Scientist: The target is a phage gp6-like head-tail connector protein from Bacillota: MVVTIDEVCTYLGIDYMDSMIEDNIQRIIKTADYILKGAIGENYPTDDPRAKELTLIIVNDLYENRYAESNTLTGNTRRLVDDMSLQLRLELRRNKNG

The starting design is an 88-residue minibinder: SKILKEALLKAIKIIKPILEKIVEEVEDEEDKKSAKILLKAAEELEEIVNNEMDTASPSEVKEILDLFIELVERVTEFIVSLIEKALQ

Predicted structure:
């Protein structure tokens, strides 16, 4: 797991927890994982600090829009995630070969 | 091929100074961060081209070309977004 529920709550400033909030946060974390698998790869490095940063960026966007009908990123967040994912993929390829 | 390697390196060397100038001159911290990310991506791709293209298989050449195309797309979208902000 790239992030814990406690890390997400700290990042988002959530002070109260019940089963409904926990379930929503867990769903958002799973959606972030799905997005990163598509953007970086099925075996993206879940222990890399940038994977954690990306996950928190995605989680914040999805949480701020949690009552929207879709699990899609806002335009600004999408561009940041795409740019960071590209940079990470290039770095991973360079490190693997060199 | 050697011609493709040189073409990619020339293109990347055009992209990098543009991003460097944006990093230097843009005031918005989020735009500055985006430019730095794309500059790092361009630097990483330049290393990949330099180190891998001479011995790359046809499929590896295609992978590197696809990465270059993606870099150009990300940089283009970023620059267009800056121009649109400036026109507003």

Where do they meet?

Colleague: Binder helices 2 and 3 lie along a helical stretch of the target, where L86 and L90 sit among charged residues, including D83, E91, R89, R93 and R94. All structures and effects here are computed, coming from a model's assessment of the interface rather than from measurement.

Scientist: What does E44L+E63K+I64R+R74H do to the binder?

Colleague: It comes out behind in the prediction. L44 keeps its neighbours but loses the salt bridge to target R94. K63 gives up the bridge to target R93, R64 puts positive charge near that arginine, and H74 reduces the bridge with target D83 to a hydrogen bond. The lost charge pairs are a likely cause.

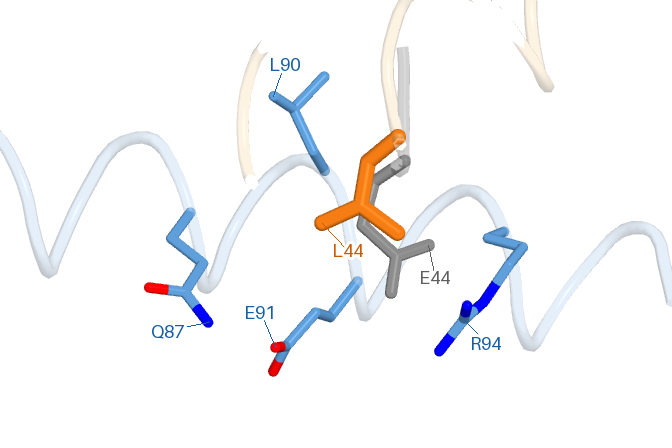
E44L beside target Q87, L90, E91 and R94, with the old side chain gray, the new one orange and target residues blue. Throughout, dashed lines are the polar contacts of just the one model drawn; a bond that most other predictions lack is treated as absent in the text.

Scientist: And I37E+E44D+E47D+E63D?

Colleague: Predicted affinity decreases sharply, and the model cannot place the binder reliably. I37 normally rests against target D83 and M84, so glutamate there probably faces repulsion. The shorter aspartates may also struggle to reach target R93 and R94.

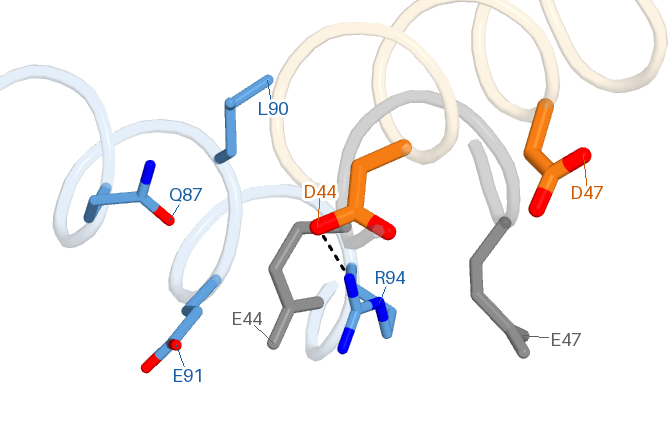
E44D and E47D near target Q87, L90, E91 and R94.

Scientist: How does K40Q+E70L fare?

Colleague: It is predicted to bind worse. Q40 still touches target Q87, and L70 still touches target L86, but the salt bridge from position 70 to target R89 is gone. Glutamate offers both a carbon stem and a charge, and leucine seems to replace only the stem.

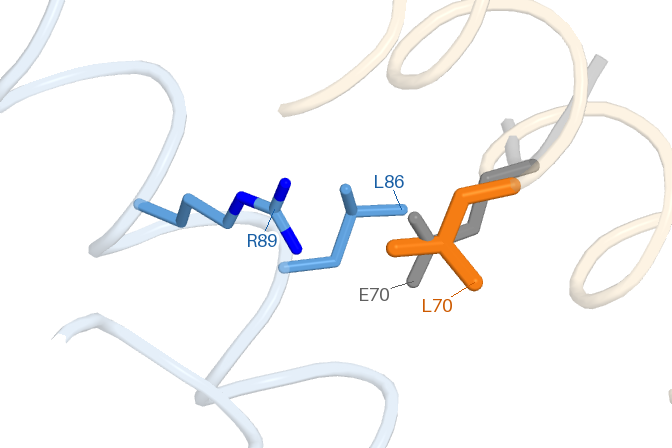
E70L beside target L86 and R89.

Scientist: What about E6K+K40R+R74K+E77R?

Colleague: That variant falls far behind in the prediction, with no dependable binding geometry. Position 6 is away from the interface. E77R turns a partner of target R78 into a like charge, while lysine at 74 may not reproduce arginine's broad contact with target D82, D83 and L86.

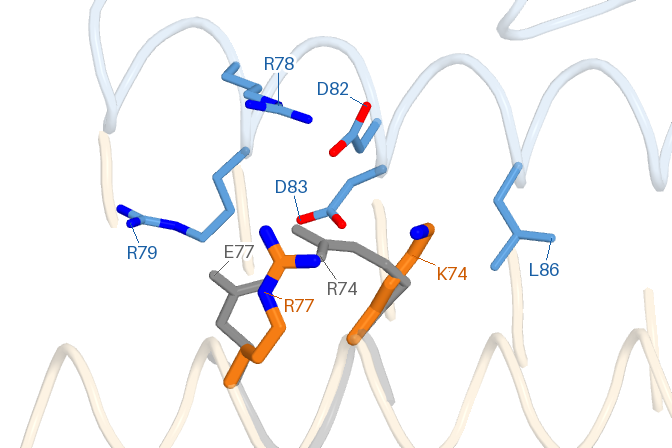
R74K and E77R near target R78, R79, D82, D83 and L86.

Scientist: What happens with K40N+R74Q?

Colleague: It is predicted to bind much worse, and its placement is uncertain. Neutral glutamine cannot form R74's salt bridge with target D83, and asparagine has less reach than K40 toward target Q87. Either could contribute.

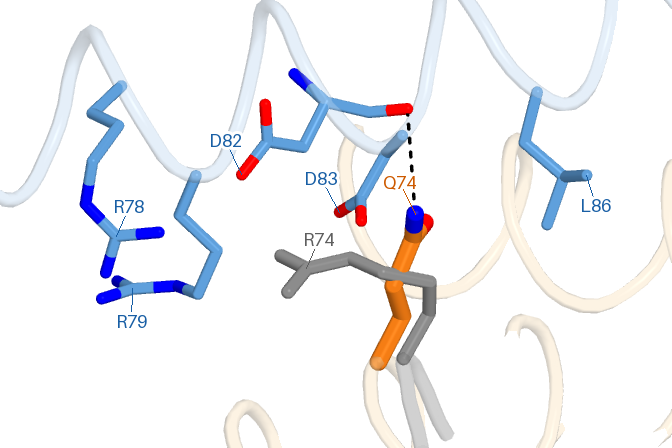
R74Q near target R78, R79, D82, D83 and L86.

Scientist: And I37H+R74H?

Colleague: Predicted affinity drops steeply. H37 adds a hydrogen bond to target Q87, and H74 makes one to target D83 in place of the salt bridge. Meanwhile, binder E44 and I48 lose contact with target L90. New hydrogen bonds apparently do not repay the lost packing and charge pair.

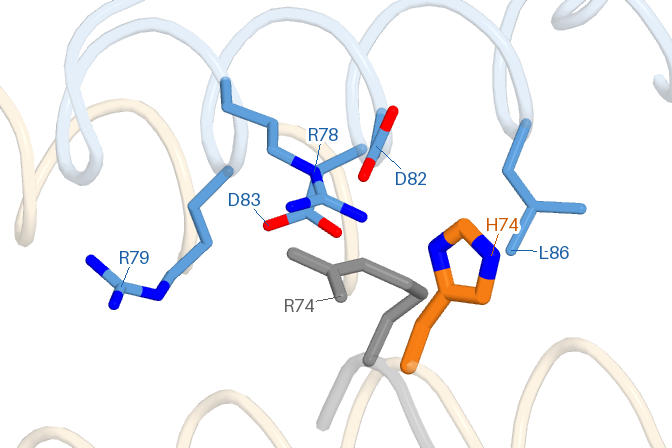
R74H beside target R78, R79, D82, D83 and L86.

Scientist: Where does E60N+E63R land?

Colleague: Behind the incumbent, by prediction. N60 gains a hydrogen bond to target R93, but R63 only grazes that arginine, where E63 forms a salt bridge. Binder E52 also loses its hydrogen bond to target N97. I infer that R93 prefers an acid at 63.

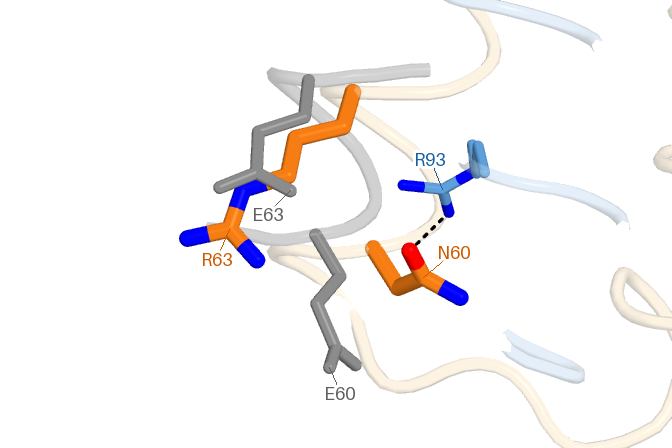
E63R and E60N beside target R93.

Scientist: What comes of I37M+L38Q+I48D+L67A?

Colleague: A large decrease in predicted affinity, with no trustworthy arrangement of the complex. I48 and L67 both cover target L90, and aspartate and alanine remove much of that hydrophobic surface. The replacements at 37 and 38 also alter the binder where it meets target D83, so the cause may be shared.

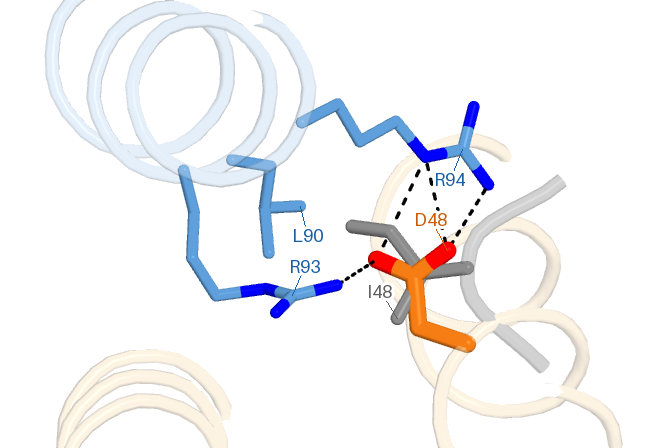
I48D near target L90, R93 and R94.

Scientist: How about L71F+E77P?

Colleague: It is predicted to bind worse. F71 retains the contact with target L86, but P77 loses both the bridge to target R78 and the contact with target R79. Proline lacks a backbone hydrogen bond donor and may also distort helix 3.

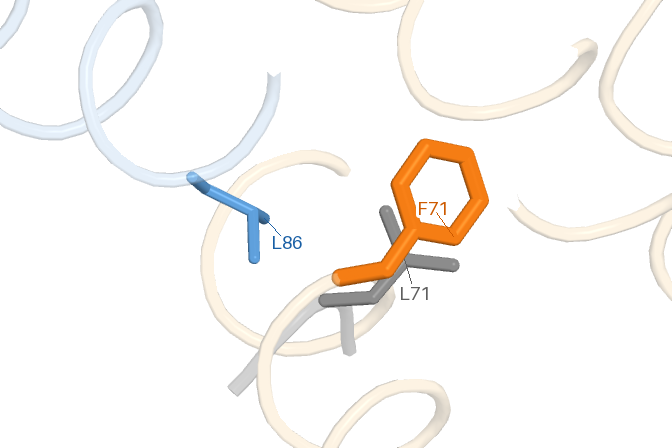
L71F beside target L86.

Scientist: What does S34T+E60Q do?

Colleague: It comes out ahead in the prediction and becomes the incumbent, so both replacements carry forward. T34 brushes target D83, where serine has no lasting contact, and Q60 skims target R93 much as glutamate does. These marginal contacts do not explain the gain.

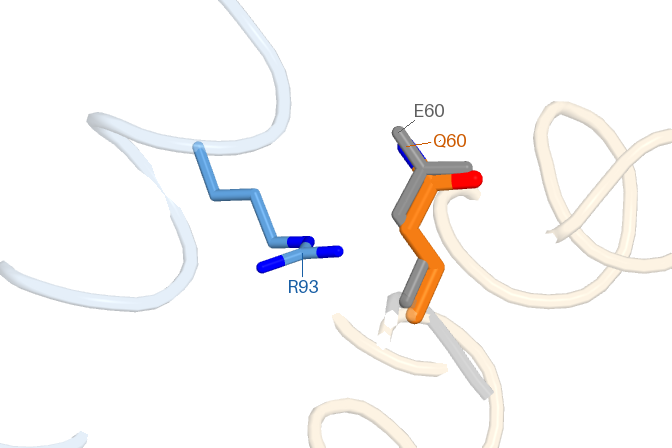
E60Q beside target R93.

Scientist: On that background, what about A41S+Q60T+E63P+L67E?

Colleague: It is predicted to bind far worse, and the binder adopts a different position. S41 leaves target Q87 for R93, T60 moves to target D83, L86 and Q87, and E67 bridges target R93 and R94. Proline in helix 3 and a charge replacing leucine may undermine the original fit, which the new polar contacts fail to match.

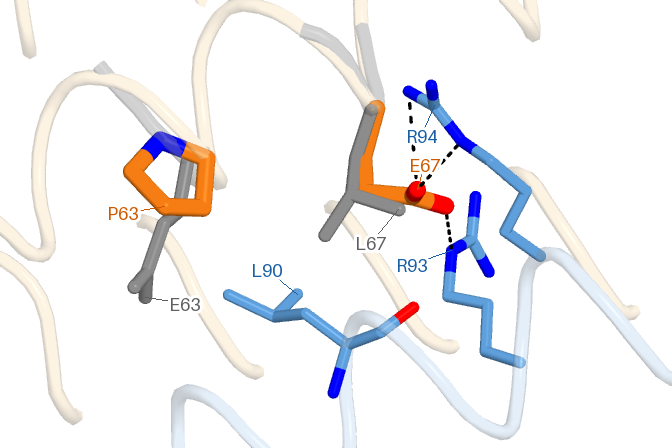
L67E and E63P near target L90, R93 and R94, with the old binder laid onto the new pose.

Scientist: And A41M+E63T?

Colleague: Predicted affinity decreases greatly, and the model finds no convincing fit. A41 sits against target Q87, where methionine may be too bulky. Threonine at 63 also cannot keep the salt bridge with target R93.

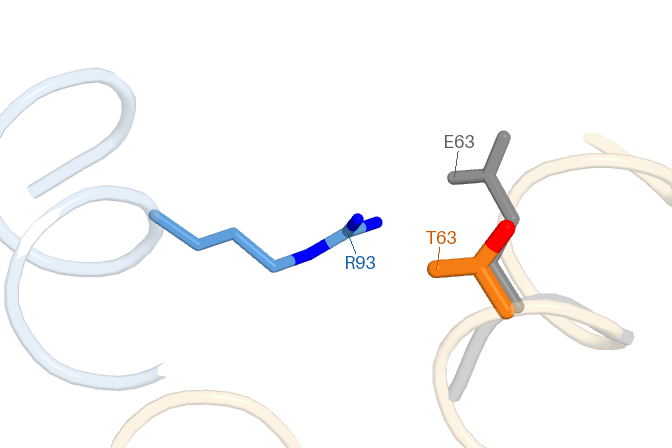
E63T near target R93, with the variant laid onto the earlier design's pose.

Scientist: How does E52Q+E70K compare?

Colleague: It trails the incumbent in the prediction. Q52 hydrogen-bonds to the backbone of target R93 and R94 but loses the bridge with R93. K70 stays against target L86 without bridging target R89. Again, keeping a contact seems insufficient when its charge pair disappears.

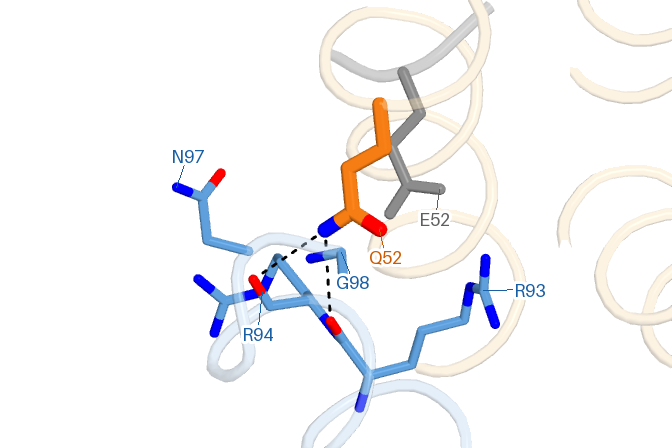
E52Q beside target R93, R94, N97 and G98.

Scientist: What about I37S+E52K+L71Y+E77M?

Colleague: That variant is predicted to bind much worse, and its docking is unresolved. Serine removes most of the side chain that meets target D83, M84 and Q87, and K52 offers target R93 a like charge. Y71 and M77 change the side chains facing target L86 and R79, but their share is unknown.

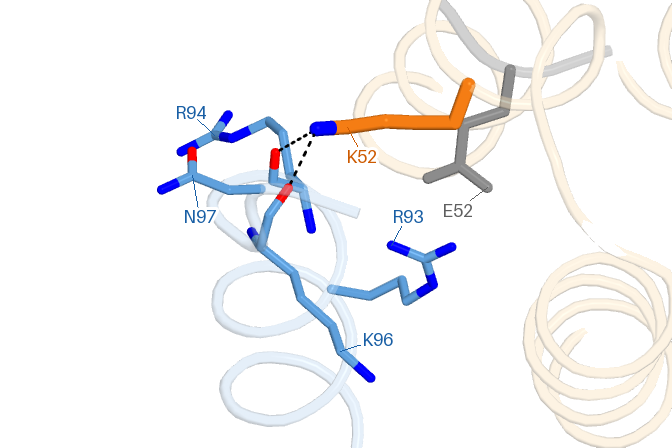
E52K near target R93, R94, K96 and N97.

Scientist: And E30D+K40N+Q60E+E77R?

Colleague: It comes out far behind in the prediction, without a reliable bound structure. Position 30 has no regular target contact, and Q60E undoes a retained replacement. N40 shortens the side chain facing target Q87, and R77 puts positive charge beside target R79. Both appear in earlier large losses, though never alone.

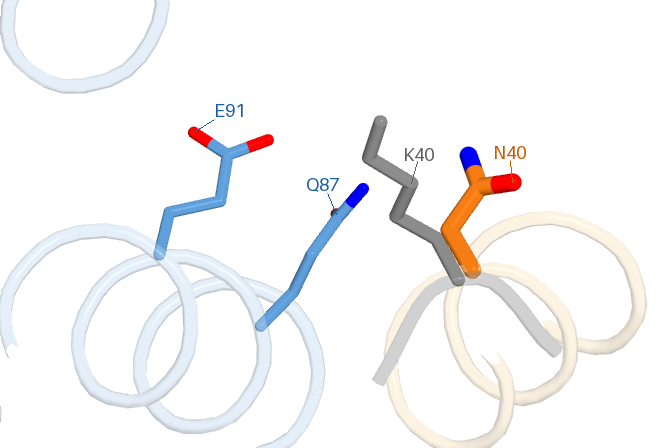
K40N near target Q87 and E91.

Scientist: What does I3F+E44R+L45Y+N51L give?

Colleague: Predicted affinity increases, and this becomes the incumbent with all four replacements. R44 keeps its contacts with target L90, E91 and R94, and now bridges E91, which is a like charge for the original glutamate. It gives up the R94 bridge, but binder E47 supplies one. Y45 stays against target L90, L51 gains contact with target R94, and F3 lies outside the interface. Better charge matching and extra packing are plausible reasons, though no replacement is isolated.

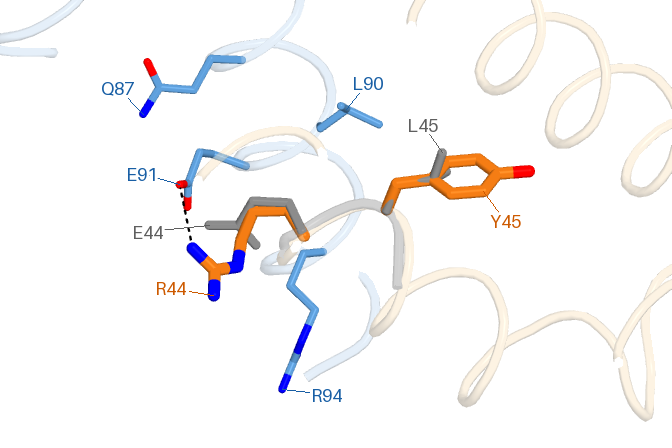
E44R and L45Y beside target Q87, L90, E91 and R94.

Scientist: How does L38I+E47L fare?

Colleague: It is predicted to bind far worse. I38 still meets target D83, but L47 loses the salt bridge and all steady contact with target R94. Binder R44, I48 and L51 lose R94 too, suggesting that E47 holds this arginine where its neighbours can rest against it.

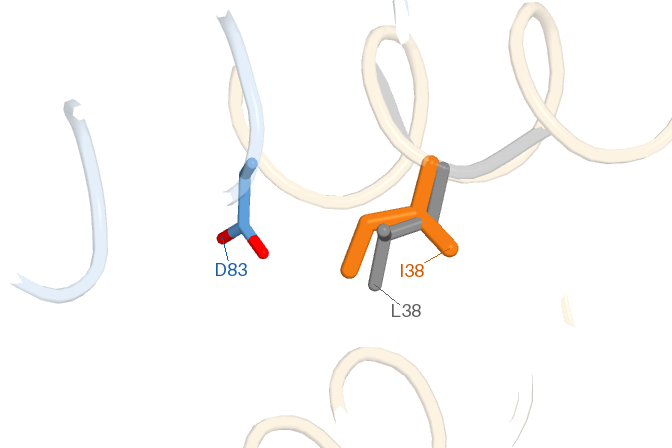
L38I beside target D83.

Scientist: Which design is best overall?

Colleague: The one carrying I3F+S34T+E44R+L45Y+N51L+E60Q. It is predicted to bind far better than the start, with a confidently modelled interface: SKFLKEALLKAIKIIKPILEKIVEEVEDEEDKKTAKILLKAAERYEEIVNLEMDTASPSQVKEILDLFIELVERVTEFIVSLIEKALQ

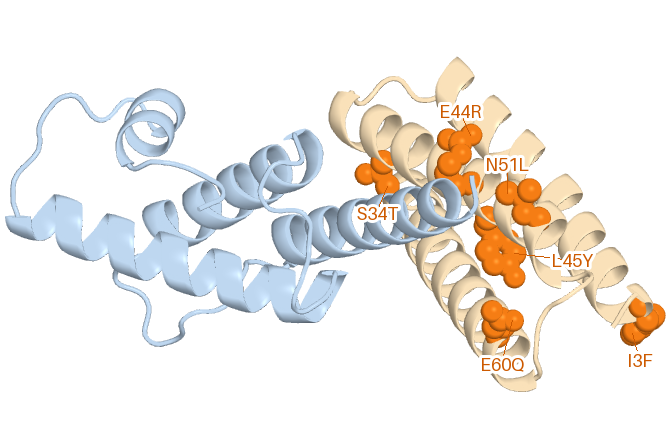
The final complex, with the target pale blue, the binder pale orange and side chains that differ from the start as orange spheres.

Scientist: So what does this target want from a binder?

Colleague: The predictions favor hydrophobic contacts surrounded by matched charges, although grouped replacements leave each position's role an inference. Binder Y45, I48 and L67 cover target L90, L71 meets target L86, and I37 and L38 lie against target D83. A small A41 and a long K40 face target Q87.

Around these, the predictions favor binder glutamates at 47 for target R94, at 52 and 63 for target R93, and at 70 for target R89. Binder arginines suit 74, opposite target D83, and 44, opposite target E91. They disfavor removing these charge pairs, shrinking or charging the hydrophobic positions, placing positive charge at 63 or 77, and putting proline in helix 3.